Nanobody variants against a DUF4936 family protein

The starting design was a 115-residue nanobody (VHH) directed at a DUF4936 family protein from Zetaproteobacteria. All structures and binding outcomes described here were predicted by computer, and none was measured.

Target sequence: MPDAFVWYHASEELEPALLAWMDVVETEAGVRGKLYVRKENEKVTFMECYSDVSSPTILRIEQLAAANTLFTSLTRRCESFIRLDNHAPRYDQ

Starting nanobody: QLQLVESGGGLVQAGGSMRLSCAASRNIVDYYMGWHRQAPGKQRELVAKILGEGMATADSVKGRFTISRDNTKNTVYLQMNSLKVEDTAVYYCAAREVLSSDEYWGQGTQVTVSS

Here is the predicted structure of the unmutated complex.
């Protein structure tokens, strides 16, 4: 299954609330994600990373976020990637 | 590839109500659906959004506007109550798939609120 990455720009003051949000996702969707932050000049970007998640699970996470007032003014961008490992076949061969 | 058609706009007196509809050309279960508006000389702004059971409205319309959908008709609605002259704008339906950056927009419907 692919990994899902959800990113958005927000104030760094939201860090405690966003960490608590990751607990809500675990409780309500059954998935423990990792939360990352990048701070560049005046822009703060958060990224939620979920390993080996199905499309229905990603949809459930985004539905939970849509119902959460924490994200009312935020734009969540969701992307899916297939994780490569050192022994995986390459298609360009 | 996703087509959106708004309807229900028109002229209404301040204090009145109006319901906008947005018909989608296919199933919208996996889409963030939203209503945006653009008043003359202003930037387009989000009014309301819906995904699954999750809904949100902009502070400027909180308590007056309600977004809803009917998945069996592939249609999203905006119920607008207690309309103000400041609500005069072109209203656009928008869609974005959860796992995509592609955005789809309708042609817009004019809402004019007279005092």
């Amino acid at each position: 299954m692919p990994d899902a990455f959800v990113w958005y720009h927000a104030s760094e003051e939201l860090e405690p609330a966003l960490l608590a949000w990751m607990d809500v996702v675990e409780t309500e969707a059954g998935v423990r994600g990792k939360l990352y932050v990048r701070k560049e000049n005046e822009k703060v970007t958060f990224m939620e990373c979920y390993s080996d998640v199905s499309s229905p699970t990603i949809l459930r996470i985004e539905q939970l976020a849509a119902a959460n007032t924490l994200f009312t003014s935020l734009t969540r961008r969701c992307e899916s990637f297939i994780r490569l490992d050192n022994h995986a076949p390459r298609y360009d061969q | 590839q996703l087509q959106l058609v708004e309807s229900g706009g028109g002229l209404v007196q301040a204090g009145g109500s109006m319901r906008l509809s947005c018909a989608a050309s296919r199933n919208i279960v996996d889409y963030y659906m939203g209503w945006h508006r653009q008043a003359p000389g202003k930037q387009r702004e989000l009014v309301a959004k819906i995904l699954g059971e999750g809904m949100a409205t902009a502070d400027s319309v909180k308590g007056r506007f309600t977004i809803s959908r009917d998945n069996t008709k592939n249609t999203v609605y905006l119920q607008m109550n207690s309309l103000k002259v400041e609500d005069t704008a072109v209203y656009y339906c928008a869609a974005r798939e959860v796992l995509s950056s592609d955005e789809y927009w309708g042609q817009g419907t004019q809402v004019t609120v007279s005092s």

Residues are numbered sequentially along each chain, not by an antibody scheme. The nanobody lay across a target helix and the loop and strand that follow it. On the helix, Y32 of CDR1 hydrogen-bonded to target E62, L51 of CDR2 rested on target E62 and Q63, and V98 of CDR3 also met E62. In the loop, the target backbone at F71, T72 and L74 accepted hydrogen bonds from K49 of CDR2. CDR3 covered the strand: L99 lay against target I58 and C78, R96 hydrogen-bonded to the backbone of target R76 beside the like-charged R77, and E103 formed a salt bridge with target R77.

Each mutant was made from, and compared with, the best design so far, called the template.

1. G52T was predicted to be harmful. In CDR2, G52 had only grazed target Q63, yet with threonine there the complex could not be modelled reliably. The loop may depend on the small size or backbone freedom of glycine.

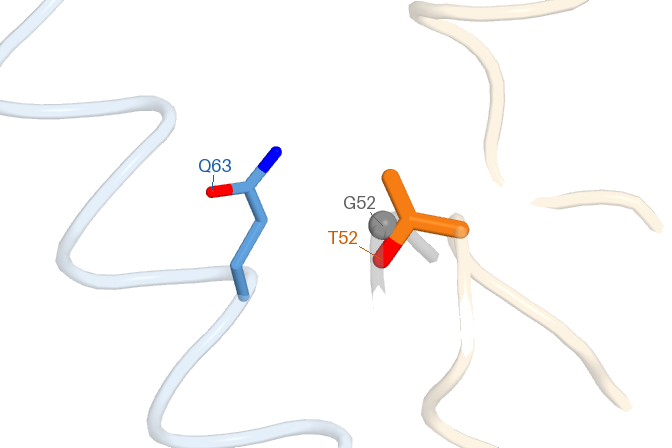
G52T beside target Q63, with the old side chain in gray, the new one in orange and target residues in blue. Only one of the repeated predictions is pictured each time, with dashes for its possible hydrogen bonds; a bond that most other predictions lack is treated as absent in the text.

2. With G54A, predicted affinity decreased. This CDR2 glycine had made light contact with Q63, A66 and A67 on the target helix, and the mutant had no dependable placement. Since alanine adds only a methyl group, a close fit or a turn that needs glycine seems likely.

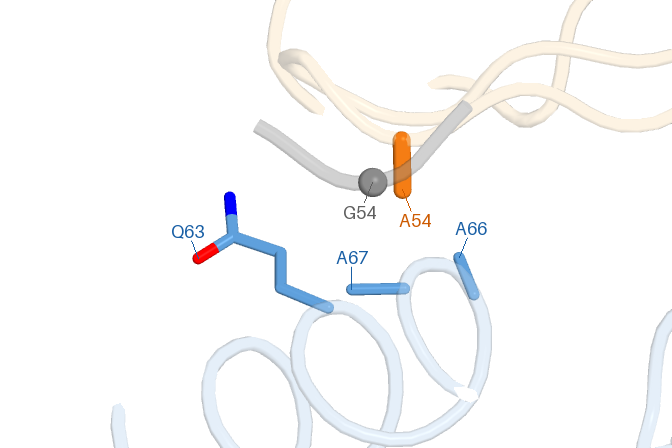
G54A with target Q63, A66 and A67.

3. T57H was predicted to be harmless but brought no gain, so the starting design remained the template. Threonine and histidine alike only brushed target T72, which suggests that this CDR2 position was peripheral.

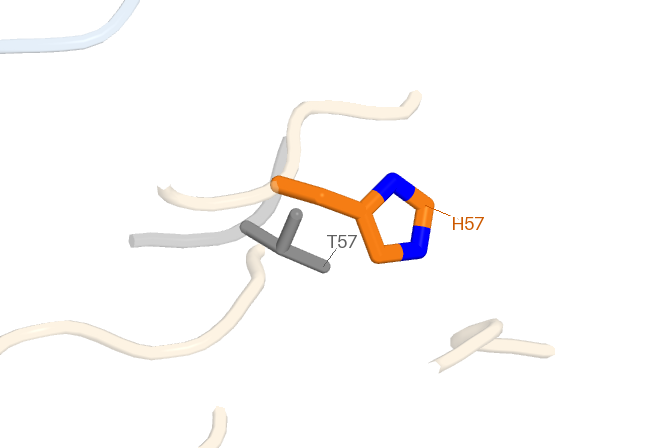
T57H, with no target residue near enough to be drawn.

4. L99G increased predicted affinity, and the mutant became the template. Leucine had packed against target I58 and C78, whereas glycine made backbone-to-backbone hydrogen bonds with target C78 and S80. Nearby in CDR3, S100 gained a backbone bond to target C78, and V98 settled against target L59. Removing the side chain apparently let the main chains pair, repaying the lost hydrophobic contact.

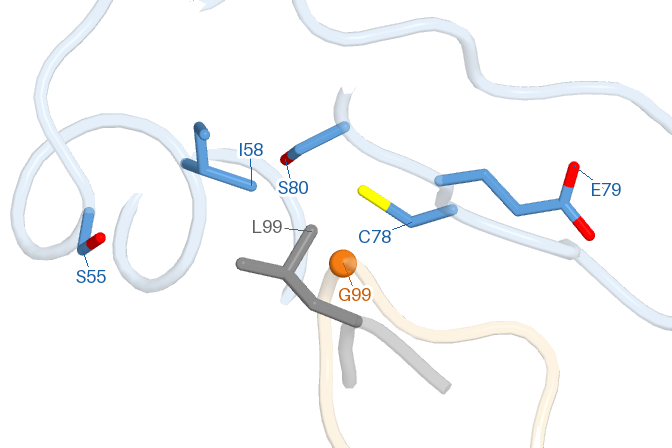
L99G with target S55, I58, C78, E79 and S80.

5. The G54R mutant was expected to be a much weaker binder. Glycine had skimmed target A66 and A67, and arginine left no credible binding mode. Those alanines offer no partner for a charge, and there was probably little room for a long side chain.

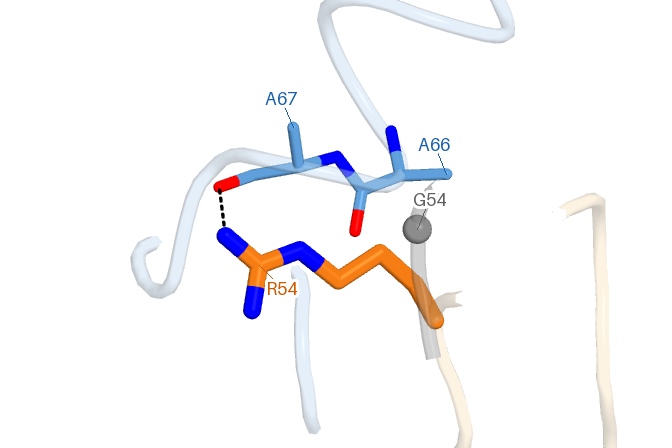
G54R beside target A66 and A67.

6. S101H lowered predicted affinity. Serine in CDR3 had scarcely reached target E79, while histidine packed against it. The added contact does not explain the loss, and shows that touching more of the target need not help.

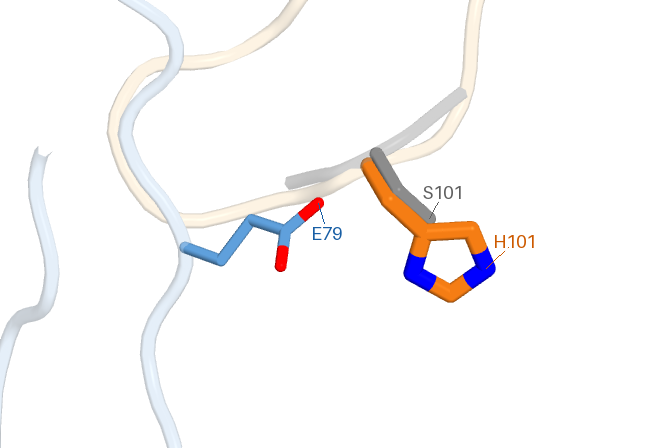
S101H next to target E79.

7. G54K was predicted to be very harmful. In place of glycine's light contact with target A66 and A67, there was no reliable model of the complex. Alanine, arginine and lysine had now all fared worse, the long, charged pair most severely, pointing to a site with little tolerance for a side chain.

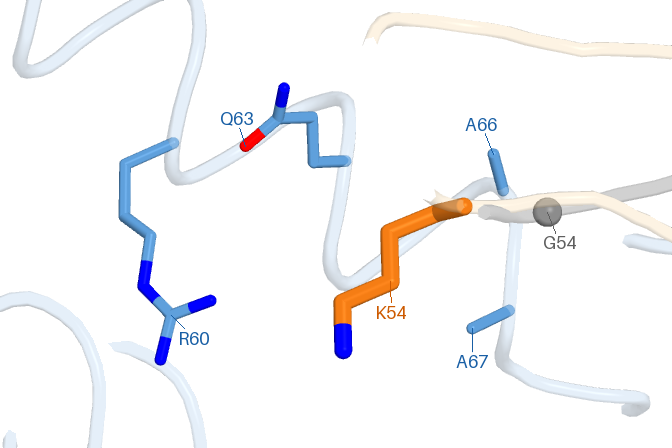
G54K with target R60, Q63, A66 and A67.

8. Predicted affinity fell with R96N+S100T. Binder R96 had packed against target R77 despite their like charges, and the shorter asparagine hardly reached target R76 and R77. T100 kept the backbone bond to target C78, but binder V98 lost its packing on target L59. Lost packing may have outweighed any relief from repulsion, although neither edit was tested alone.

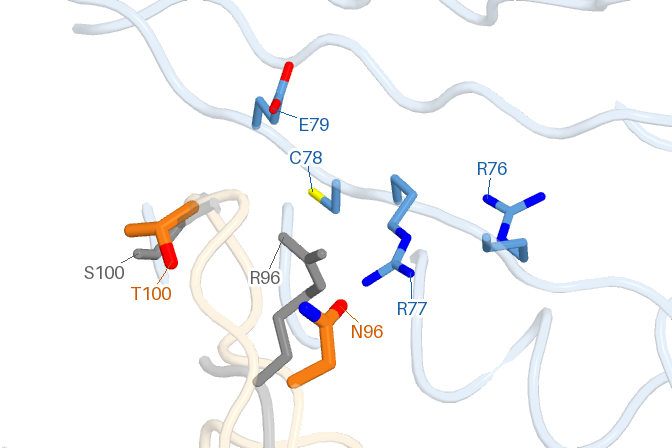
R96N+S100T with target R76, R77, C78 and E79.

9. Y32K sharply decreased predicted affinity. The tyrosine had both lain against target E62 and hydrogen-bonded to it, and the lysine mutant could not be placed with confidence. A positive charge might seem to suit a glutamate, but it apparently could not replace a rigid ring bearing a well-placed hydroxyl.

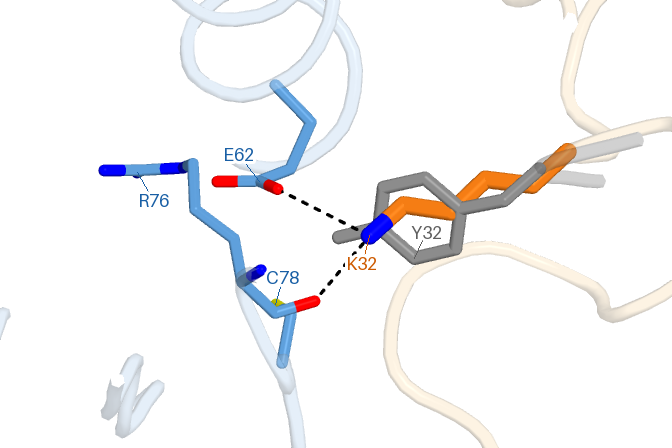
Y32K with target E62, R76 and C78.

10. G99F+S101G was predicted to be helpful, and both edits entered the template. F99 traded glycine's backbone bonds for packing on target S55 and I58. G101 lightly touched target R77, where serine had brushed E79, and binder V98 loosened from target L59, E62 and C78. Position 99 could therefore hold a large side chain, and the ring may suit the hydrophobic I58, but the gain cannot be assigned to either edit alone.

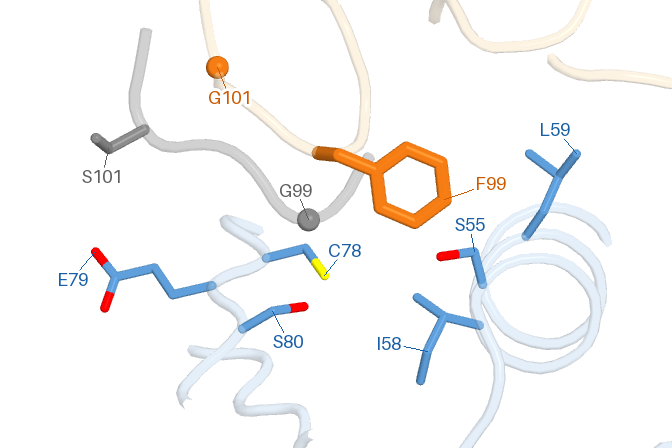
G99F+S101G with target S55, I58, L59, C78, E79 and S80.

11. D30W+L51Y was expected to give a far weaker binder. D30 of CDR1 had only grazed target L59, whereas binder L51 had sat against target L59, E62 and Q63. With both aromatics present, no trustworthy complex emerged. Crowding at the already packed position 51 is plausible, though the tryptophan may have contributed.

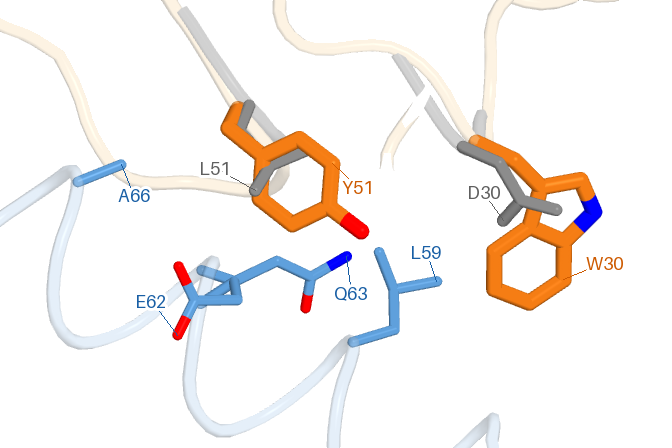
D30W+L51Y laid onto the template's pose, with target L59, E62, Q63 and A66.

12. V98I was predicted to be harmful. Valine and isoleucine both made only glancing contact with target L59, E62 and C78. The extra carbon bought no new packing, and the contacts leave the decline unexplained.

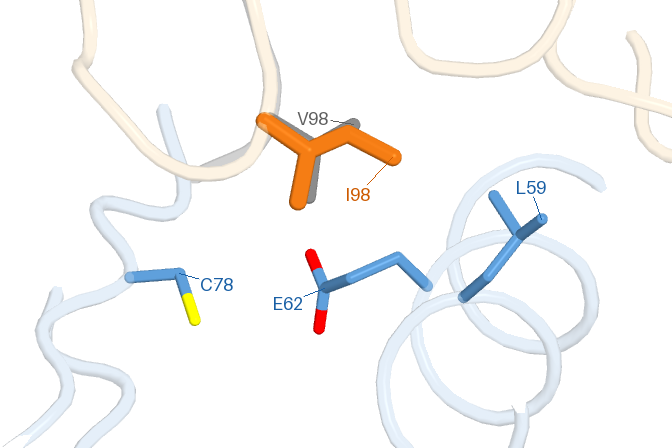
V98I with target L59, E62 and C78.

13. Predicted affinity rose with A56N, which was carried into the template. Alanine in CDR2 had simply rested on target T72. Asparagine hydrogen-bonded to that threonine and to the backbone of target A67, and packed against target T69. An amide can both donate and accept hydrogen bonds, which probably suited this polar stretch where the helix gives way to a loop.

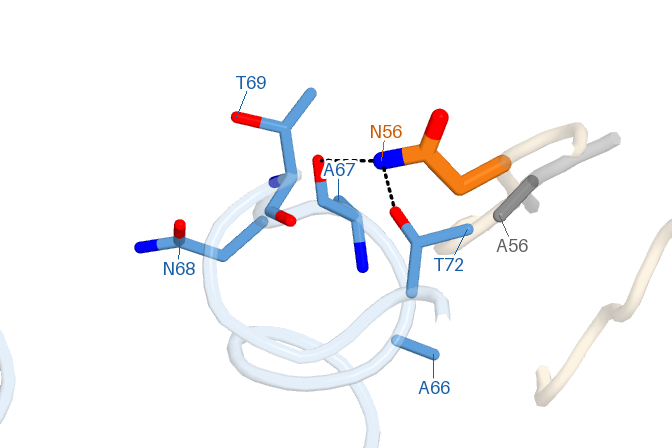
A56N with target A66, A67, N68, T69 and T72.

14. V98I, repeated on the new template, again decreased predicted affinity. Here valine had been packing against target E62, while isoleucine only skimmed target L59, E62 and C78. The same outcome in both backgrounds suggests that valine fitted this part of CDR3 better.

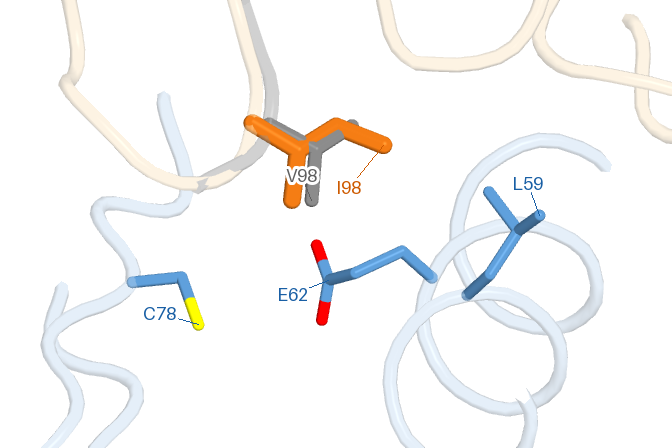
V98I in the N56 background, with target L59, E62 and C78.

15. The K49T mutant was expected to be a weaker binder. Lysine had lain along target T72 and hydrogen-bonded to the backbone of target F71 and T72. Threonine made no lasting contact, presumably being too short to reach those carbonyls. Binder N56 gained packing on target T72, but this did not make up the difference.

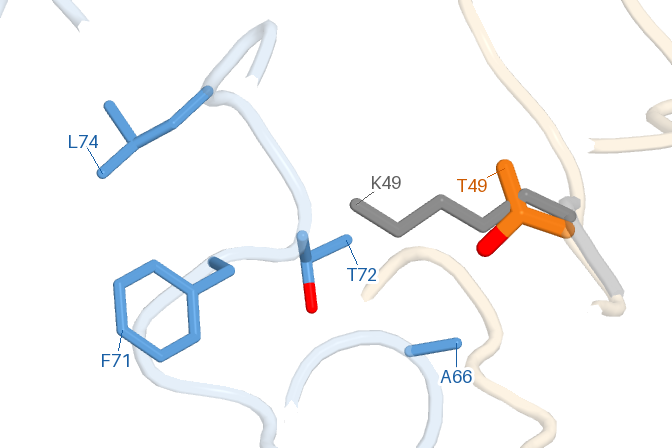
K49T with target A66, F71, T72 and L74.

16. E103Y reduced predicted affinity. The glutamate's salt bridge with target R77 disappeared, and tyrosine found no consistent partner. New packing between binder L46 and target T72 did not compensate, suggesting that the charge pair mattered.

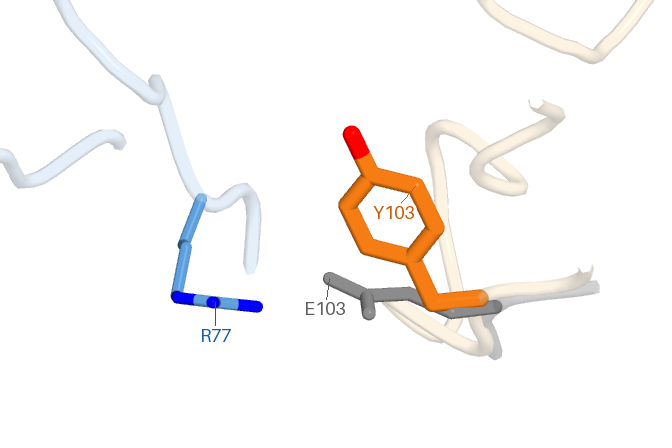
E103Y beside target R77.

17. G52P caused a large drop in predicted affinity. Glycine had lightly touched target Q63, and the proline mutant, like the threonine one, lacked a convincing binding mode. Both residues add bulk and restrict the backbone, and proline's tighter restriction may account for its greater cost.

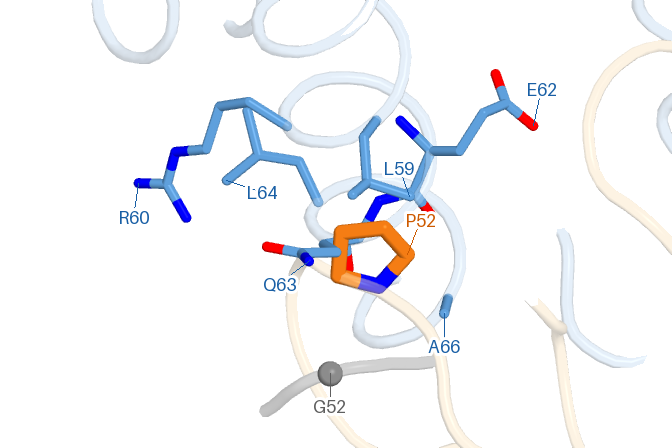
G52P laid onto the template's pose, with target L59, R60, E62, Q63, L64 and A66.

18. L51N was predicted to be severely harmful. Leucine had covered target L59, E62 and Q63, and with asparagine the nanobody's position became uncertain. The two are similar in size, so the likely loss was hydrophobic contact with target L59 and the aliphatic parts of its polar neighbors.

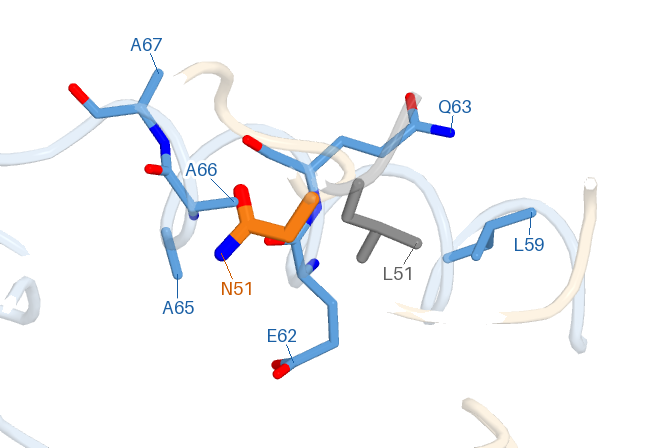
L51N laid onto the template's pose, with target L59, E62, Q63, A65, A66 and A67.

The best design overall was mutant 13, which differed from the start by A56N+L99F+S101G. It was expected to be a far stronger binder than the starting nanobody, and its interface was modelled with confidence.

Final nanobody: QLQLVESGGGLVQAGGSMRLSCAASRNIVDYYMGWHRQAPGKQRELVAKILGEGMNTADSVKGRFTISRDNTKNTVYLQMNSLKVEDTAVYYCAAREVFSGDEYWGQGTQVTVSS

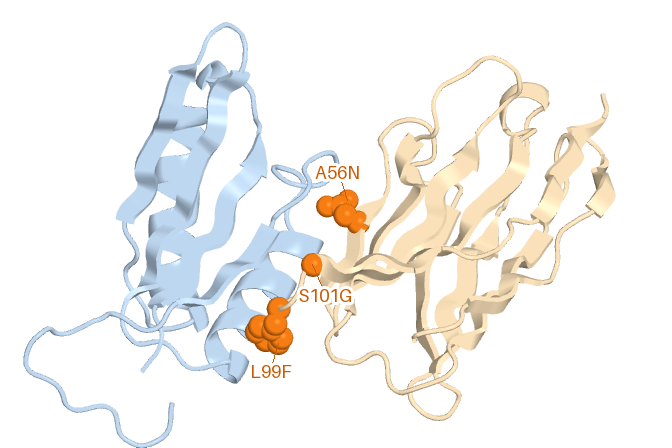
The whole final complex, with the target in pale blue, the nanobody in pale orange and the side chains that differ from the start as orange spheres.

Along the target helix, the predictions favored aromatic and aliphatic side chains on the binder: tyrosine at 32 to pack and hydrogen-bond with target E62, leucine at 51 across target L59, E62 and Q63, and valine rather than isoleucine at 98. Phenylalanine at 99, lying on target S55 and I58, was favored in combination with glycine at 101. Toward the loop and strand they favored polar groups with enough reach: lysine at 49 for the backbone of target F71 and T72, asparagine at 56 for target A67, T69 and T72, and glutamate at 103 for target R77. Arginine at 96 bonded to the backbone of target R76, although its contribution was never isolated.

The edits to avoid, by these predictions, were replacing the binder's glycines at 52 and 54, putting lysine at 32, asparagine at 51 or histidine at 101, shortening K49 and removing the charge of E103. The CDR2 glycines made little contact with the target, yet every replacement tried there lowered predicted affinity.